# Antibody Fv variants against probable small nuclear ribonucleoprotein G

The target, probable small nuclear ribonucleoprotein G: MSKAHPPEVKKYMDKRMMLKLNGGRAVTGILRGFDPFMNVVLDDTVEECKDNTKNNIGMVVIRGNSIVMVEALDRV

The starting Fv, with heavy (HC) and light (LC) chains each numbered sequentially: VH: EVQLVQSGAEVKKPGASVKVSCKASGYTFIKYNIHWVRQAPGQGLEWIGGIGPGQVLAIYRRKFQGRVTMTADTSTSTVYMELSSLRSEDTAVYYCARGGFYYLDYWGQGTLVTVSS VL: DVQVTQSPSSLSASVGDRVTITCRSSQSVKSFLYKNPLSWYLHKPGKAPQLLIYEASNRASGVPDRFSGSGSGTDFTLTISSLQPEDFATYYCMQVSGDSVTFGQGTKVEIK

Folding the sequences together gives this model.
């Protein structure tokens, strides 16, 4: 449904998000920062590996070109 | 090989809108951002904004917010930039460029948009 | 707002000359990854811009070794060690800072 007008990344600031990454990995965390190349900073980040293992990885930077899908988990 | 092929030149009147396309090939479309950069006659390069086709997210330079919209169609590997409320100073060559990590490595051939009464 | 100023705005040079172009930013160049998010581009009339240098000092694939980049923080330099006929062009630096991308105003390198 974002087929016509993708939302601006800044509207997701301080929202919990799920990012699907390359290689079948996923992370969830709170968006704390971004830049024009879609690199993001997440806080309270939990990584879900392909085998469903969950790792708490704290505050992390995710490269924009590693992200294949984004989903807001807070407020829909 | 990576290629970005843009739509042809446009002539528009002030107040109209223009939509420029950028068809990507030779790489995995959703893995890279596409940015738009323009050059007005006699001027330097000016960044307009960027879109992540996989993330379905966009960032626009503040100067263009409210006038620019970028969209992507993953089924055709094509990005679009639409600029509305055109003015004569929007006359420029518009480039799409592939962006990954803080650089623009492959560029389209450019699309001349002329805004004249 | 970050301003990016190139020096000089234009220069005339002969084949074989060493050419130095500087790019200065009003604020330190910032990156989430503590890298220098500054790149250099070559632009000839009628052609698309071409990436020369990324992350301040890394040559892009296929770029001759006469091109080199250096610098950090607010000051960055592009050097052409021995200018060739195909190097007469306009050069731009590009900086990523905050929520924006800024190009320098350009440096036109002309044949003397």
């Amino acid at each position: 449904m974002s087929k016509a007008h993708p939302p601006e990344v800044k509207k997701y600031m301080d929202k919990r998000m799920m990012l699907k990454l390359n290689g079948g990995r996923a992370v969830t965390g709170i968006l704390r920062g971004f830049d024009p190349f879609m690199n993001v900073v997440l806080d309270d980040t939990v990584e879900e590996c392909k085998d469903n293992t969950k790792n708490n990885i704290g505050m992390v930077v995710i490269r924009g070109n590693s992200i294949v899908m984004v989903e807001a988990l807070d407020r829909v | 090989e990576v290629q970005l092929v843009q739509s042809g030149a446009e002539v528009k009147k002030p107040g109209a809108s223009v939509k420029v396309s950028c068809k990507a090939s030779g790489y995995t479309f959703i893995k890279y951002n596409i940015h738009w950069v323009r050059q007005a006659p006699g001027q330097g390069l000016e960044w307009i904004g960027g879109i992540g086709p996989g993330q379905v997210l966009a960032i626009y330079r503040r100067k263009f917010q409210g006038r620019v919209t970028m969209t992507a169609d993953t089924s055709t590997s094509t990005v679009y930039m639409e600029l509305s409320s055109l003015r004569s100073e929007d006359t420029a060559v518009y480039y799409c460029a592939r962006g990954g990590f803080y650089y623009l490595d492959y560029w389209g051939q450019g699309t001349l948009v002329t805004v004249s009464s | 707002d970050v301003q990016v100023t190139q020096s000089p705005s234009s220069l005339s040079a002969s084949v074989g000359d060493r050419v130095t172009i500087t790019c200065r930013s009003s604020q330190s160049v910032k990156s989430f990854l503590y890298k220098n998010p500054l790149s250099w581009y070559l632009h000839k009339p009628g052609k698309a811009p071409q990436l020369l240098i990324y992350e301040a000092s890394n040559r892009a694939s296929g770029v001759p070794d006469r091109f080199s980049g250096s610098g950090s923080g607010t000051d960055f330099t592009l050097t052409i060690s021995s200018l060739q006929p195909e190097d007469f062009a306009t050069y731009y630096c590009m900086q990523v800072s905050g929520d924006s991308v800024t190009f320098g105003q350009g440096t036109k390198v002309e044949i003397k």

All structures and binding outcomes here were predicted by computation rather than measured.

## 1. HC p.Gly50Asp and LC p.Ser100Thr

HC Gly50 in CDR-H2 only grazed target Met38, and LC Ser100 in CDR-L3 only grazed target Pro36. In the model, swapping them for Asp and Thr appeared to leave the Fv worse at binding, so the starting design remained the current lead.

The mutant adopted a different pose, with HC Asp50 forming a salt bridge to target Lys54 and LC Thr100 brushing target Arg16. A charge beside hydrophobic Met38 may have disfavored the original pose, although neither swap was tested alone.

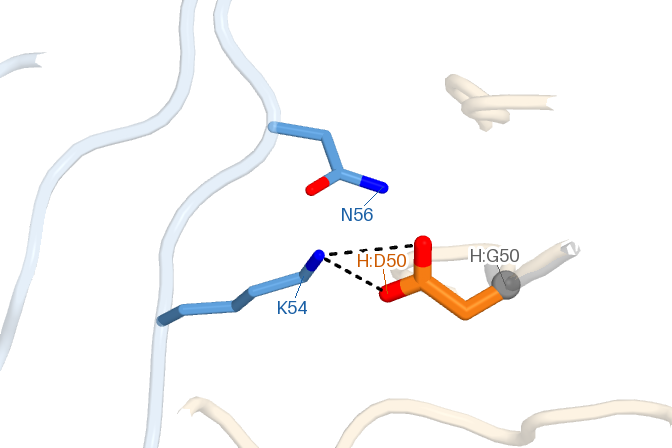
HC p.Gly50Asp with the old binder laid onto the new pose, showing the old residue in gray, the new in orange, and target Lys54 and Asn56 in blue. The close-ups each come from a single predicted structure, whose polar contacts are dashed; the text counts only contacts that most of the models share.

## 2. LC p.Gly98Arg

LC Gly98 in CDR-L3 lay at the fringe of target Phe34, Asp35 and Pro36. Arginine here yielded a binder predicted to be equivalent to the current lead, and was not kept.

Arg98 made the same faint contacts, suggesting that its long side chain found little to engage.

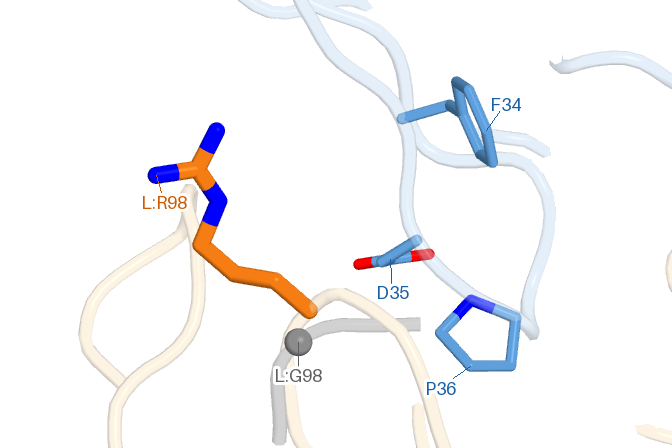
LC p.Gly98Arg beside target Phe34, Asp35 and Pro36.

## 3. LC p.Leu33Tyr and LC p.Val101Met

LC Leu33 in CDR-L1 rested on target Val61, and LC Val101 in CDR-L3 on target Pro36. When Tyr and Met went in, predicted affinity fell sharply, and the current lead stood.

No reliable pose emerged, so new contacts could not be assigned. Both swaps enlarged residues that already touched the target, which made crowding at either site plausible.

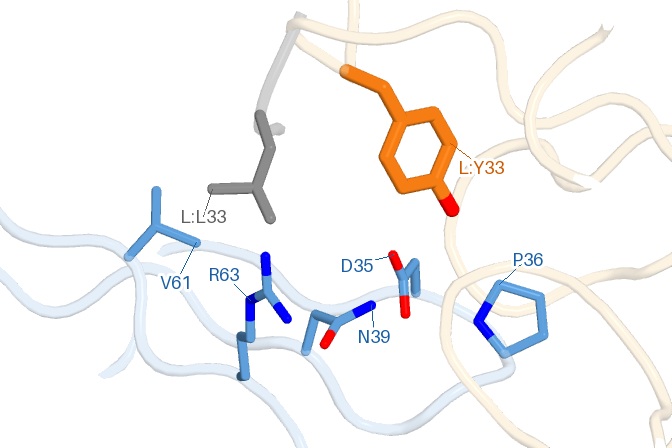
LC p.Leu33Tyr laid onto the earlier pose, with target Asn39, Val61 and Arg63.

## 4. HC p.Phe101Asp

HC Phe101 in CDR-H3 lay against target Arg63. In the model, aspartate appeared to make the Fv better at binding, and this mutant became the current lead.

Asp101 formed a salt bridge with Arg63, while HC Asn33 and HC Gly99 gained backbone hydrogen bonds to target Asn65. HC Leu57 lost its contact with target Met38, as did LC Leu33 with target Val61. Pairing the arginine with an opposite charge apparently outweighed the lost packing.

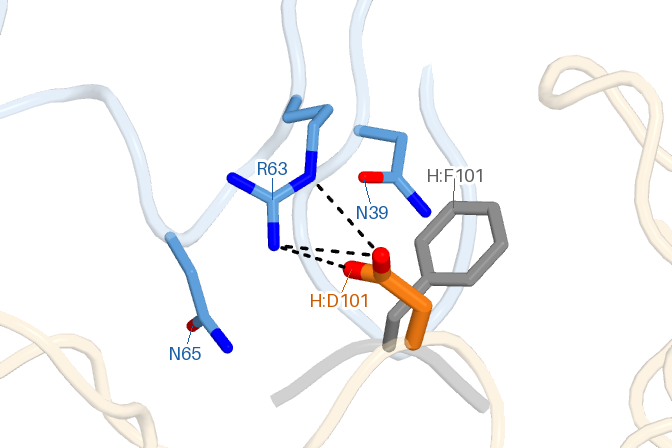
HC p.Phe101Asp with target Asn39, Arg63 and Asn65.

## 5. HC p.Gly99His and LC p.Leu33Phe

HC Gly99 in CDR-H3 made a backbone hydrogen bond to target Asn65, and LC Leu33 now touched target Asn39 and Arg63. The two swaps yielded a looser predicted binder and were dropped.

HC His99 met target Phe37 and LC Phe33 met target Val61. However, the bonds from HC positions 33 and 99 to Asn65 disappeared, and LC Phe32 left target Gly33 and Phe34. Either new ring may have displaced its neighbors.

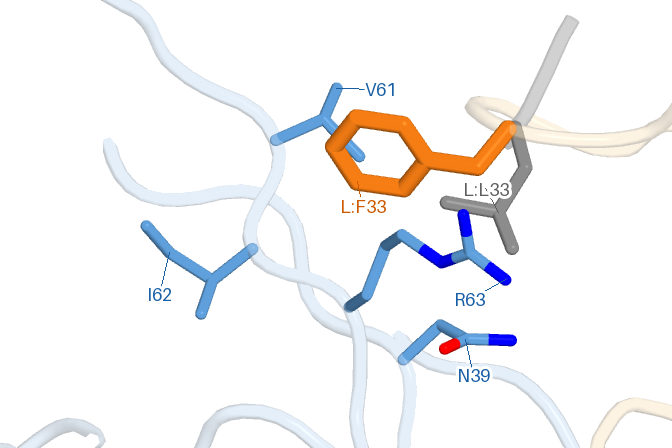
LC p.Leu33Phe with target Asn39, Val61, Ile62 and Arg63.

## 6. HC p.Asp101Tyr and HC p.Leu104Tyr

In CDR-H3, Asp101 held the salt bridge to target Arg63, and Leu104 touched target Phe37. With tyrosine at both positions, computed affinity dropped steeply, and the current lead was retained.

The mutant could not be placed with confidence. Tyrosine removed the charge needed for the bridge, but the starting design had managed with an aromatic residue there, so crowding by HC Tyr104 may also have contributed.

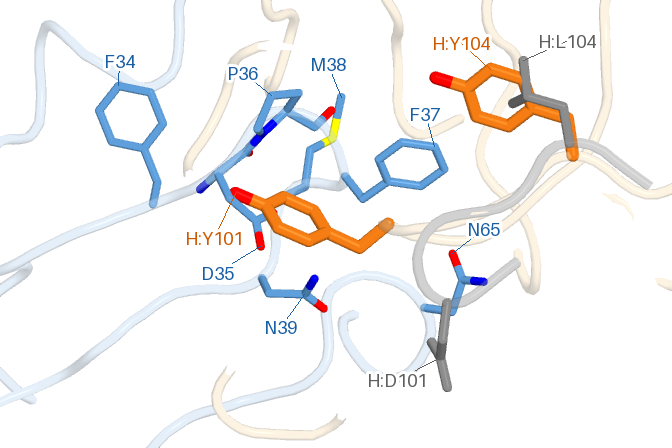
HC p.Asp101Tyr and HC p.Leu104Tyr laid onto the earlier pose, with target Phe34 through Asn39 and Asn65.

## 7. HC p.Asn33Asp and LC p.Phe32Ser

HC Asn33 in CDR-H1 hydrogen-bonded to the backbone of target Phe37 and also contacted target Met38 and Asn65. LC Phe32 in CDR-L1 covered target Gly33, Phe34, Asp35, Asn39, Val41 and Val61. As modeled, the swaps appeared to weaken binding, and neither was kept.

HC Asp33 only skimmed the target, LC Ser32 had no stable contact, and HC Gly99 lost its bond to Asn65. Serine was probably too small and polar for its patch, and aspartate may have been costly beside hydrophobic residues.

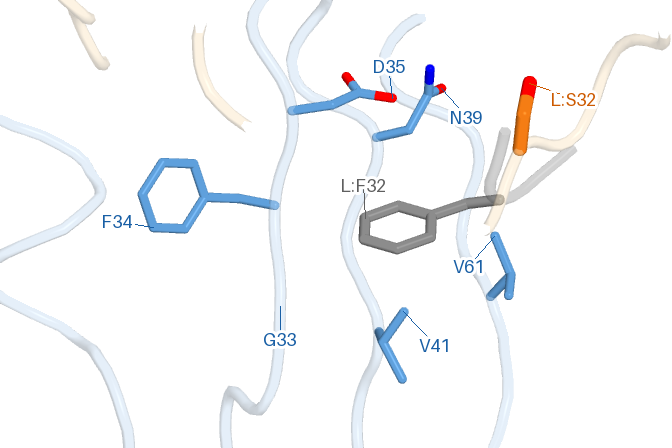
LC p.Phe32Ser with target Phe34, Asp35, Asn39, Val41 and Val61.

## 8. HC p.Val56Gly and LC p.Phe32Leu

HC Val56 in CDR-H2 leaned on target Pro6, while LC Phe32 still covered its broad patch. Applied together, the swaps yielded a tighter predicted binder, which became the current lead.

LC Leu32 kept target Phe34, Asp35, Asn39 and Val41 but released Gly33 and Val61, and HC Gly56 scarcely reached target Pro6 and Pro7. Leucine preserved packing that serine had not, but the contacts did not explain the gain or show which swap caused it.

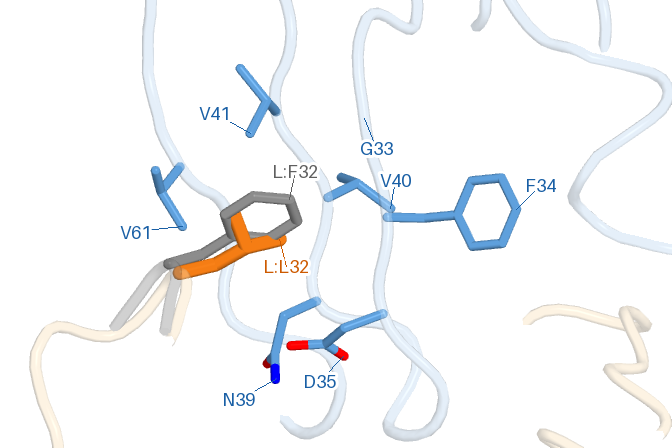
LC p.Phe32Leu with target Phe34, Asp35, Asn39 and Val41.

## 9. HC p.Gly54Ala

HC Gly54 in CDR-H2 lightly touched target Val68, Met69 and Val70. When alanine went in, predicted affinity held, and the current lead was unchanged.

The added methyl group settled against Val68, a contact probably too small to matter.

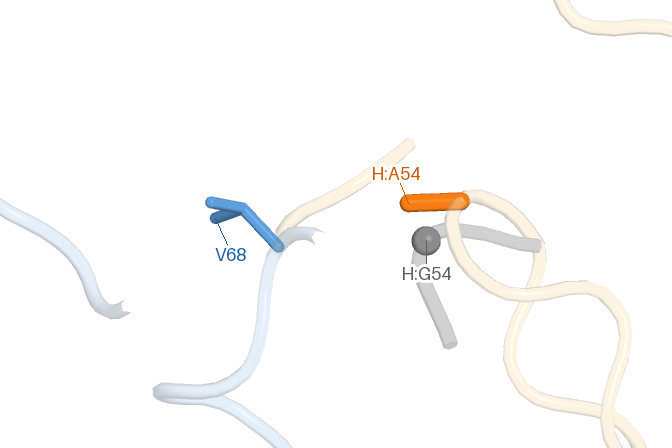
HC p.Gly54Ala beside target Val68.

## 10. HC p.Leu104Ser

HC Leu104 was one of several residues around target Phe37. In the model, serine appeared to leave binding no better or worse, and leucine stayed.

Ser104 made no lasting target contact, while HC Asn33 regained a backbone bond to target Asn65 that had vanished in mutant 8. The leucine contact seemed dispensable, perhaps because other residues still surrounded Phe37.

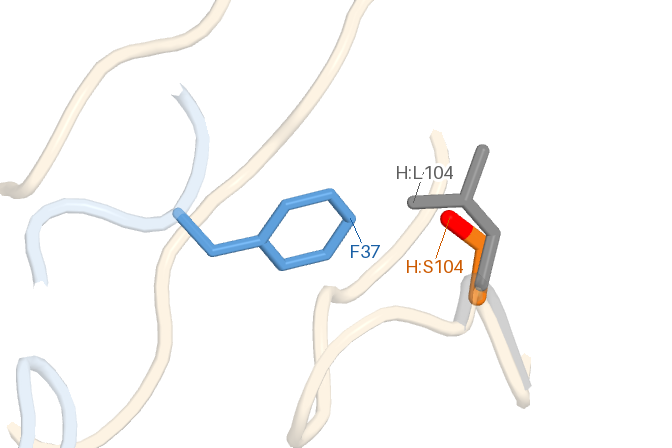
HC p.Leu104Ser with target Phe37.

## 11. HC p.Gly99Val and HC p.Gly100Lys

In CDR-H3, Gly99 bonded to target Asn65, and Gly100 grazed target Phe37 and Asn65. Replacing both yielded a binder predicted to be looser than the current lead, which stood.

HC Val99 kept the backbone bond and touched Phe37, while HC Lys100 only brushed target Arg63 and Asn65. HC Tyr102 lost its hydrogen bond to target Asn39, and HC Asn33 its packing on target Met38. The loop may have needed glycine's flexibility, or the lysine may have been repelled by Arg63.

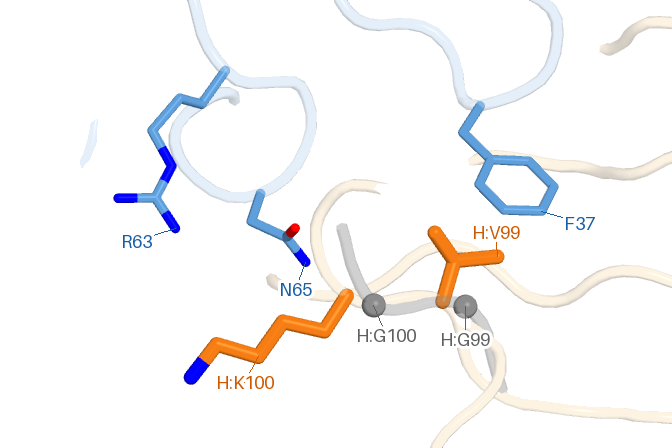
HC p.Gly99Val and HC p.Gly100Lys with target Phe37, Arg63 and Asn65.

## 12. HC p.Asn33Val and HC p.Ala58Thr

HC Asn33 bonded to the backbone of target Phe37 and touched target Met38. HC Ala58 in CDR-H2 paired backbone to backbone with target Pro7 and Val9. When Val and Thr went in, predicted affinity rose, and this mutant became the current lead.

Val33 gave up the hydrogen bond and packed against both Phe37 and Met38. Thr58 kept the backbone pairing, rested on target Pro6, and added hydrogen bonds to the backbones of Pro6 and Pro7. The hydrophobic match, the new hydroxyl, or both could have accounted for the gain.

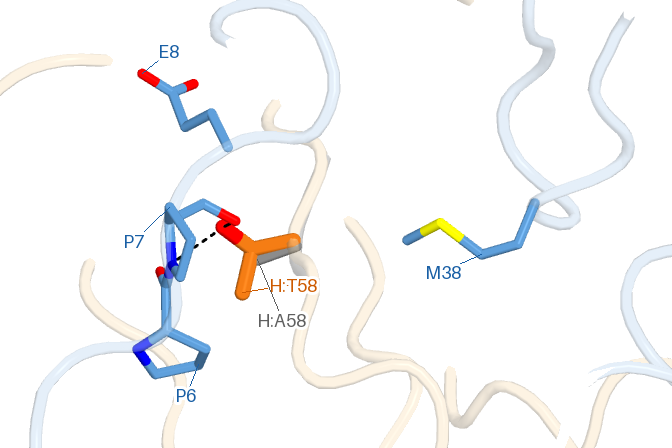
HC p.Ala58Thr with target Pro6, Pro7, Glu8 and Met38.

## 13. HC p.Ile30Phe and LC p.Gly98Lys

HC Ile30 in CDR-H1 touched target Val68, and LC Gly98 skirted target Phe34 through Pro36. The swaps appeared to make no real difference to modeled binding and were not carried forward.

Both new residues repeated the old contacts. As in mutant 2, LC position 98 seemed to accept a long basic side chain without using it.

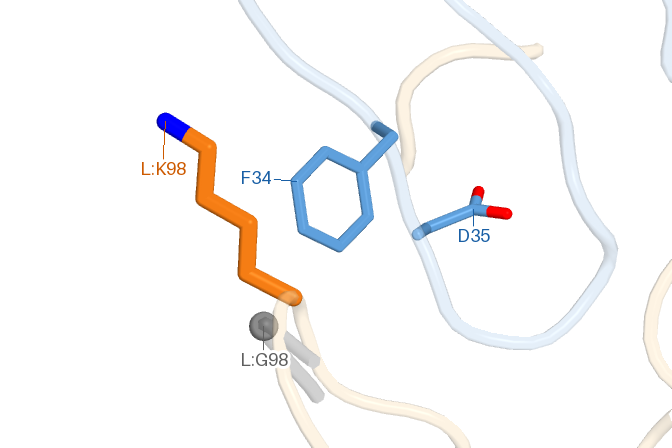
LC p.Gly98Lys with target Phe34 and Asp35.

## 14. LC p.Val96Lys

LC Val96 in CDR-L3 sat against target Pro36 and Phe37. Lysine here yielded a far looser predicted binder, so valine stayed.

The model gave no dependable pose. The likely cause was a long, charged side chain forced into a snug hydrophobic contact, where it would have to shed water.

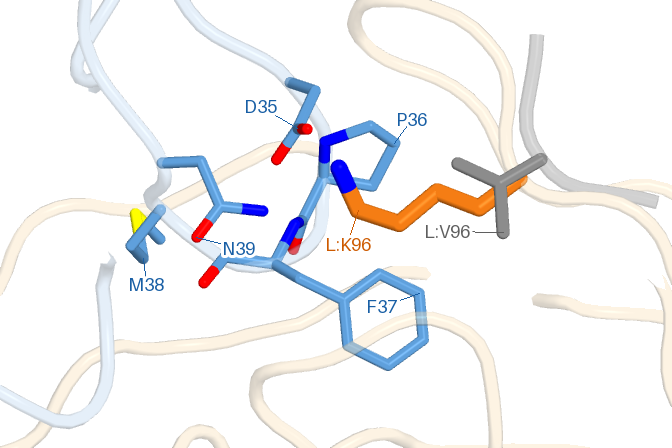
LC p.Val96Lys laid onto the earlier pose, with target Asp35 through Asn39.

## 15. LC p.Leu33Ile

LC Leu33 lay against target Asn39 and Arg63. With isoleucine in its place, computed affinity held, and the current lead remained.

Ile33 touched the same residues, with minor packing shifts elsewhere. Its similar size and hydrophobicity probably made it interchangeable with leucine.

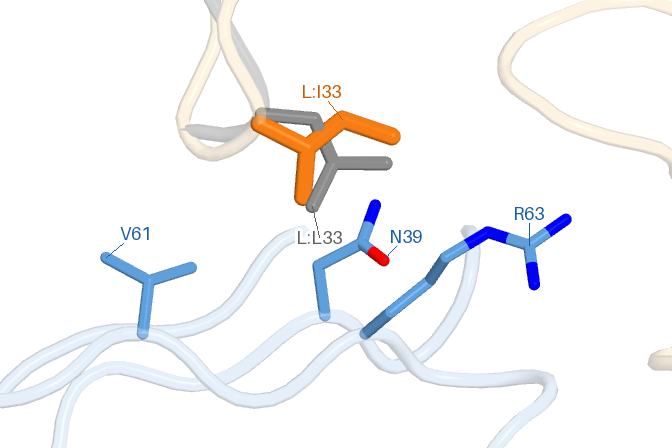
LC p.Leu33Ile with target Asn39, Val61 and Arg63.

## 16. HC p.Gly54Arg

HC Gly54 still bordered target Val68, Met69 and Val70. In the model, arginine appeared to leave the Fv worse at binding and was not kept.

Arg54 contacted Val68, as alanine had, but HC Gln55 lost its hydrogen bond to the backbone of target Gly64 and its packing on target Ile67. HC Val33 also left target Phe37. A bulky, charged residue beside this hydrophobic strand probably disturbed the loop in a way a methyl group had not.

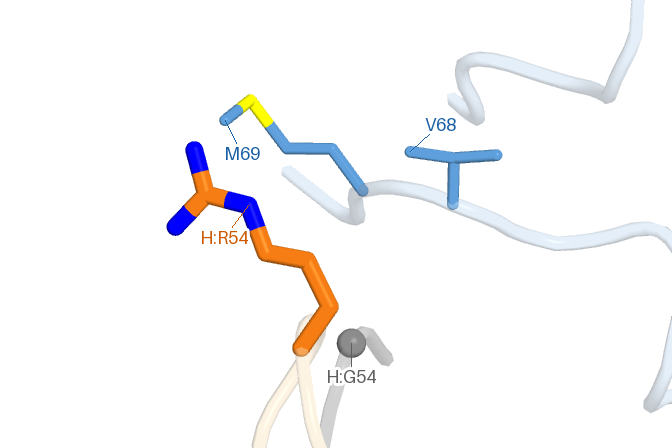
HC p.Gly54Arg with target Val68 and Met69.

## 17. HC p.Gly56Tyr and HC p.Leu104Gly

HC Gly56 faintly touched target Pro6 and Pro7, and HC Leu104 rested on target Phe37. The swaps yielded a binder predicted to match the current lead, which was retained.

Tyr56 lay against target Lys3 and Pro6 and hydrogen-bonded to the backbone of target Ala4. Meanwhile, HC positions 104 and 33 lost contact with Phe37, and HC Thr58 lost its bond to Pro6. Gains and losses may have canceled, or both swaps may have mattered little.

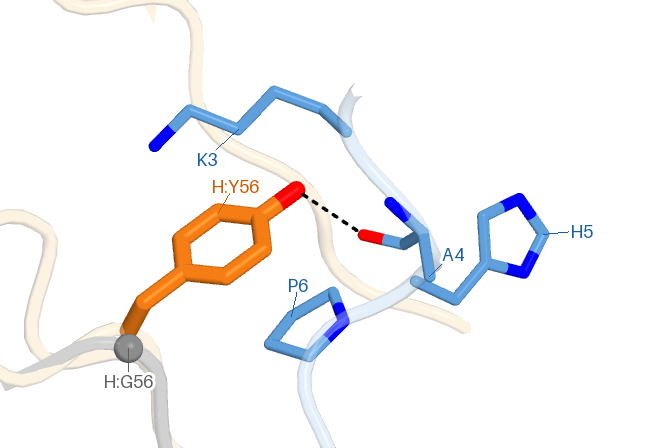
HC p.Gly56Tyr with target Lys3, Ala4, His5 and Pro6.

## The resulting design and what the predictions favored

Mutant 12 was the best overall, with a confidently modeled interface and far better predicted binding than the start. It carried HC p.Asn33Val, p.Val56Gly, p.Ala58Thr and p.Phe101Asp, together with LC p.Phe32Leu.

Its sequence: VH: EVQLVQSGAEVKKPGASVKVSCKASGYTFIKYVIHWVRQAPGQGLEWIGGIGPGQGLTIYRRKFQGRVTMTADTSTSTVYMELSSLRSEDTAVYYCARGGDYYLDYWGQGTLVTVSS VL: DVQVTQSPSSLSASVGDRVTITCRSSQSVKSLLYKNPLSWYLHKPGKAPQLLIYEASNRASGVPDRFSGSGSGTDFTLTISSLQPEDFATYYCMQVSGDSVTFGQGTKVEIK

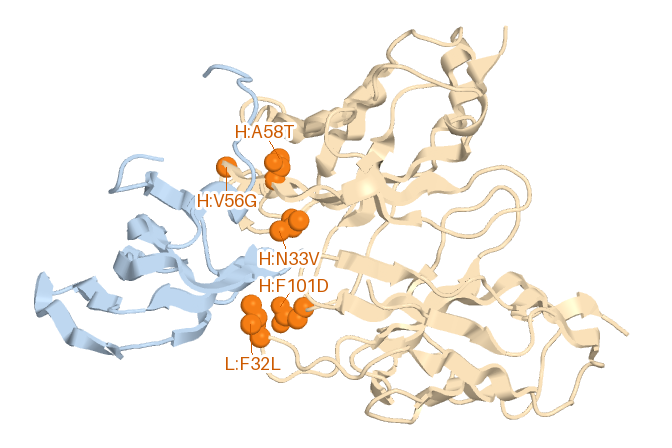
The whole final complex, with the target pale blue, the binder pale orange, and side chains that differ from the start as orange spheres.

The predictions favored a largely hydrophobic cradle around target Pro36, Phe37 and Met38, built from HC Val33, His35, Trp47, Ile59 and Tyr102 and LC Val96 and Val101. Beside it, they favored an acidic residue at HC 101 facing target Arg63, the only gain traced to a single swap.

They also favored backbone pairing between CDR-H2 and target Pro7 and Val9, with threonine at HC 58 adding hydrogen bonds, and medium aliphatic residues at LC 32 and 33. HC Val33, Gly56 and Thr58 and LC Leu32 all arrived in paired swaps, so their individual value remained uncertain. LC 98 tolerated basic residues, and HC 104 tolerated smaller ones.

The clearest things to avoid were lysine at LC 96 and arginine at HC 54. Paired swaps argued less directly against replacing the glycines at HC 99 and 100, against aspartate at HC 33 or 50, against serine at LC 32, and against aromatic rings at LC 33 or HC 104.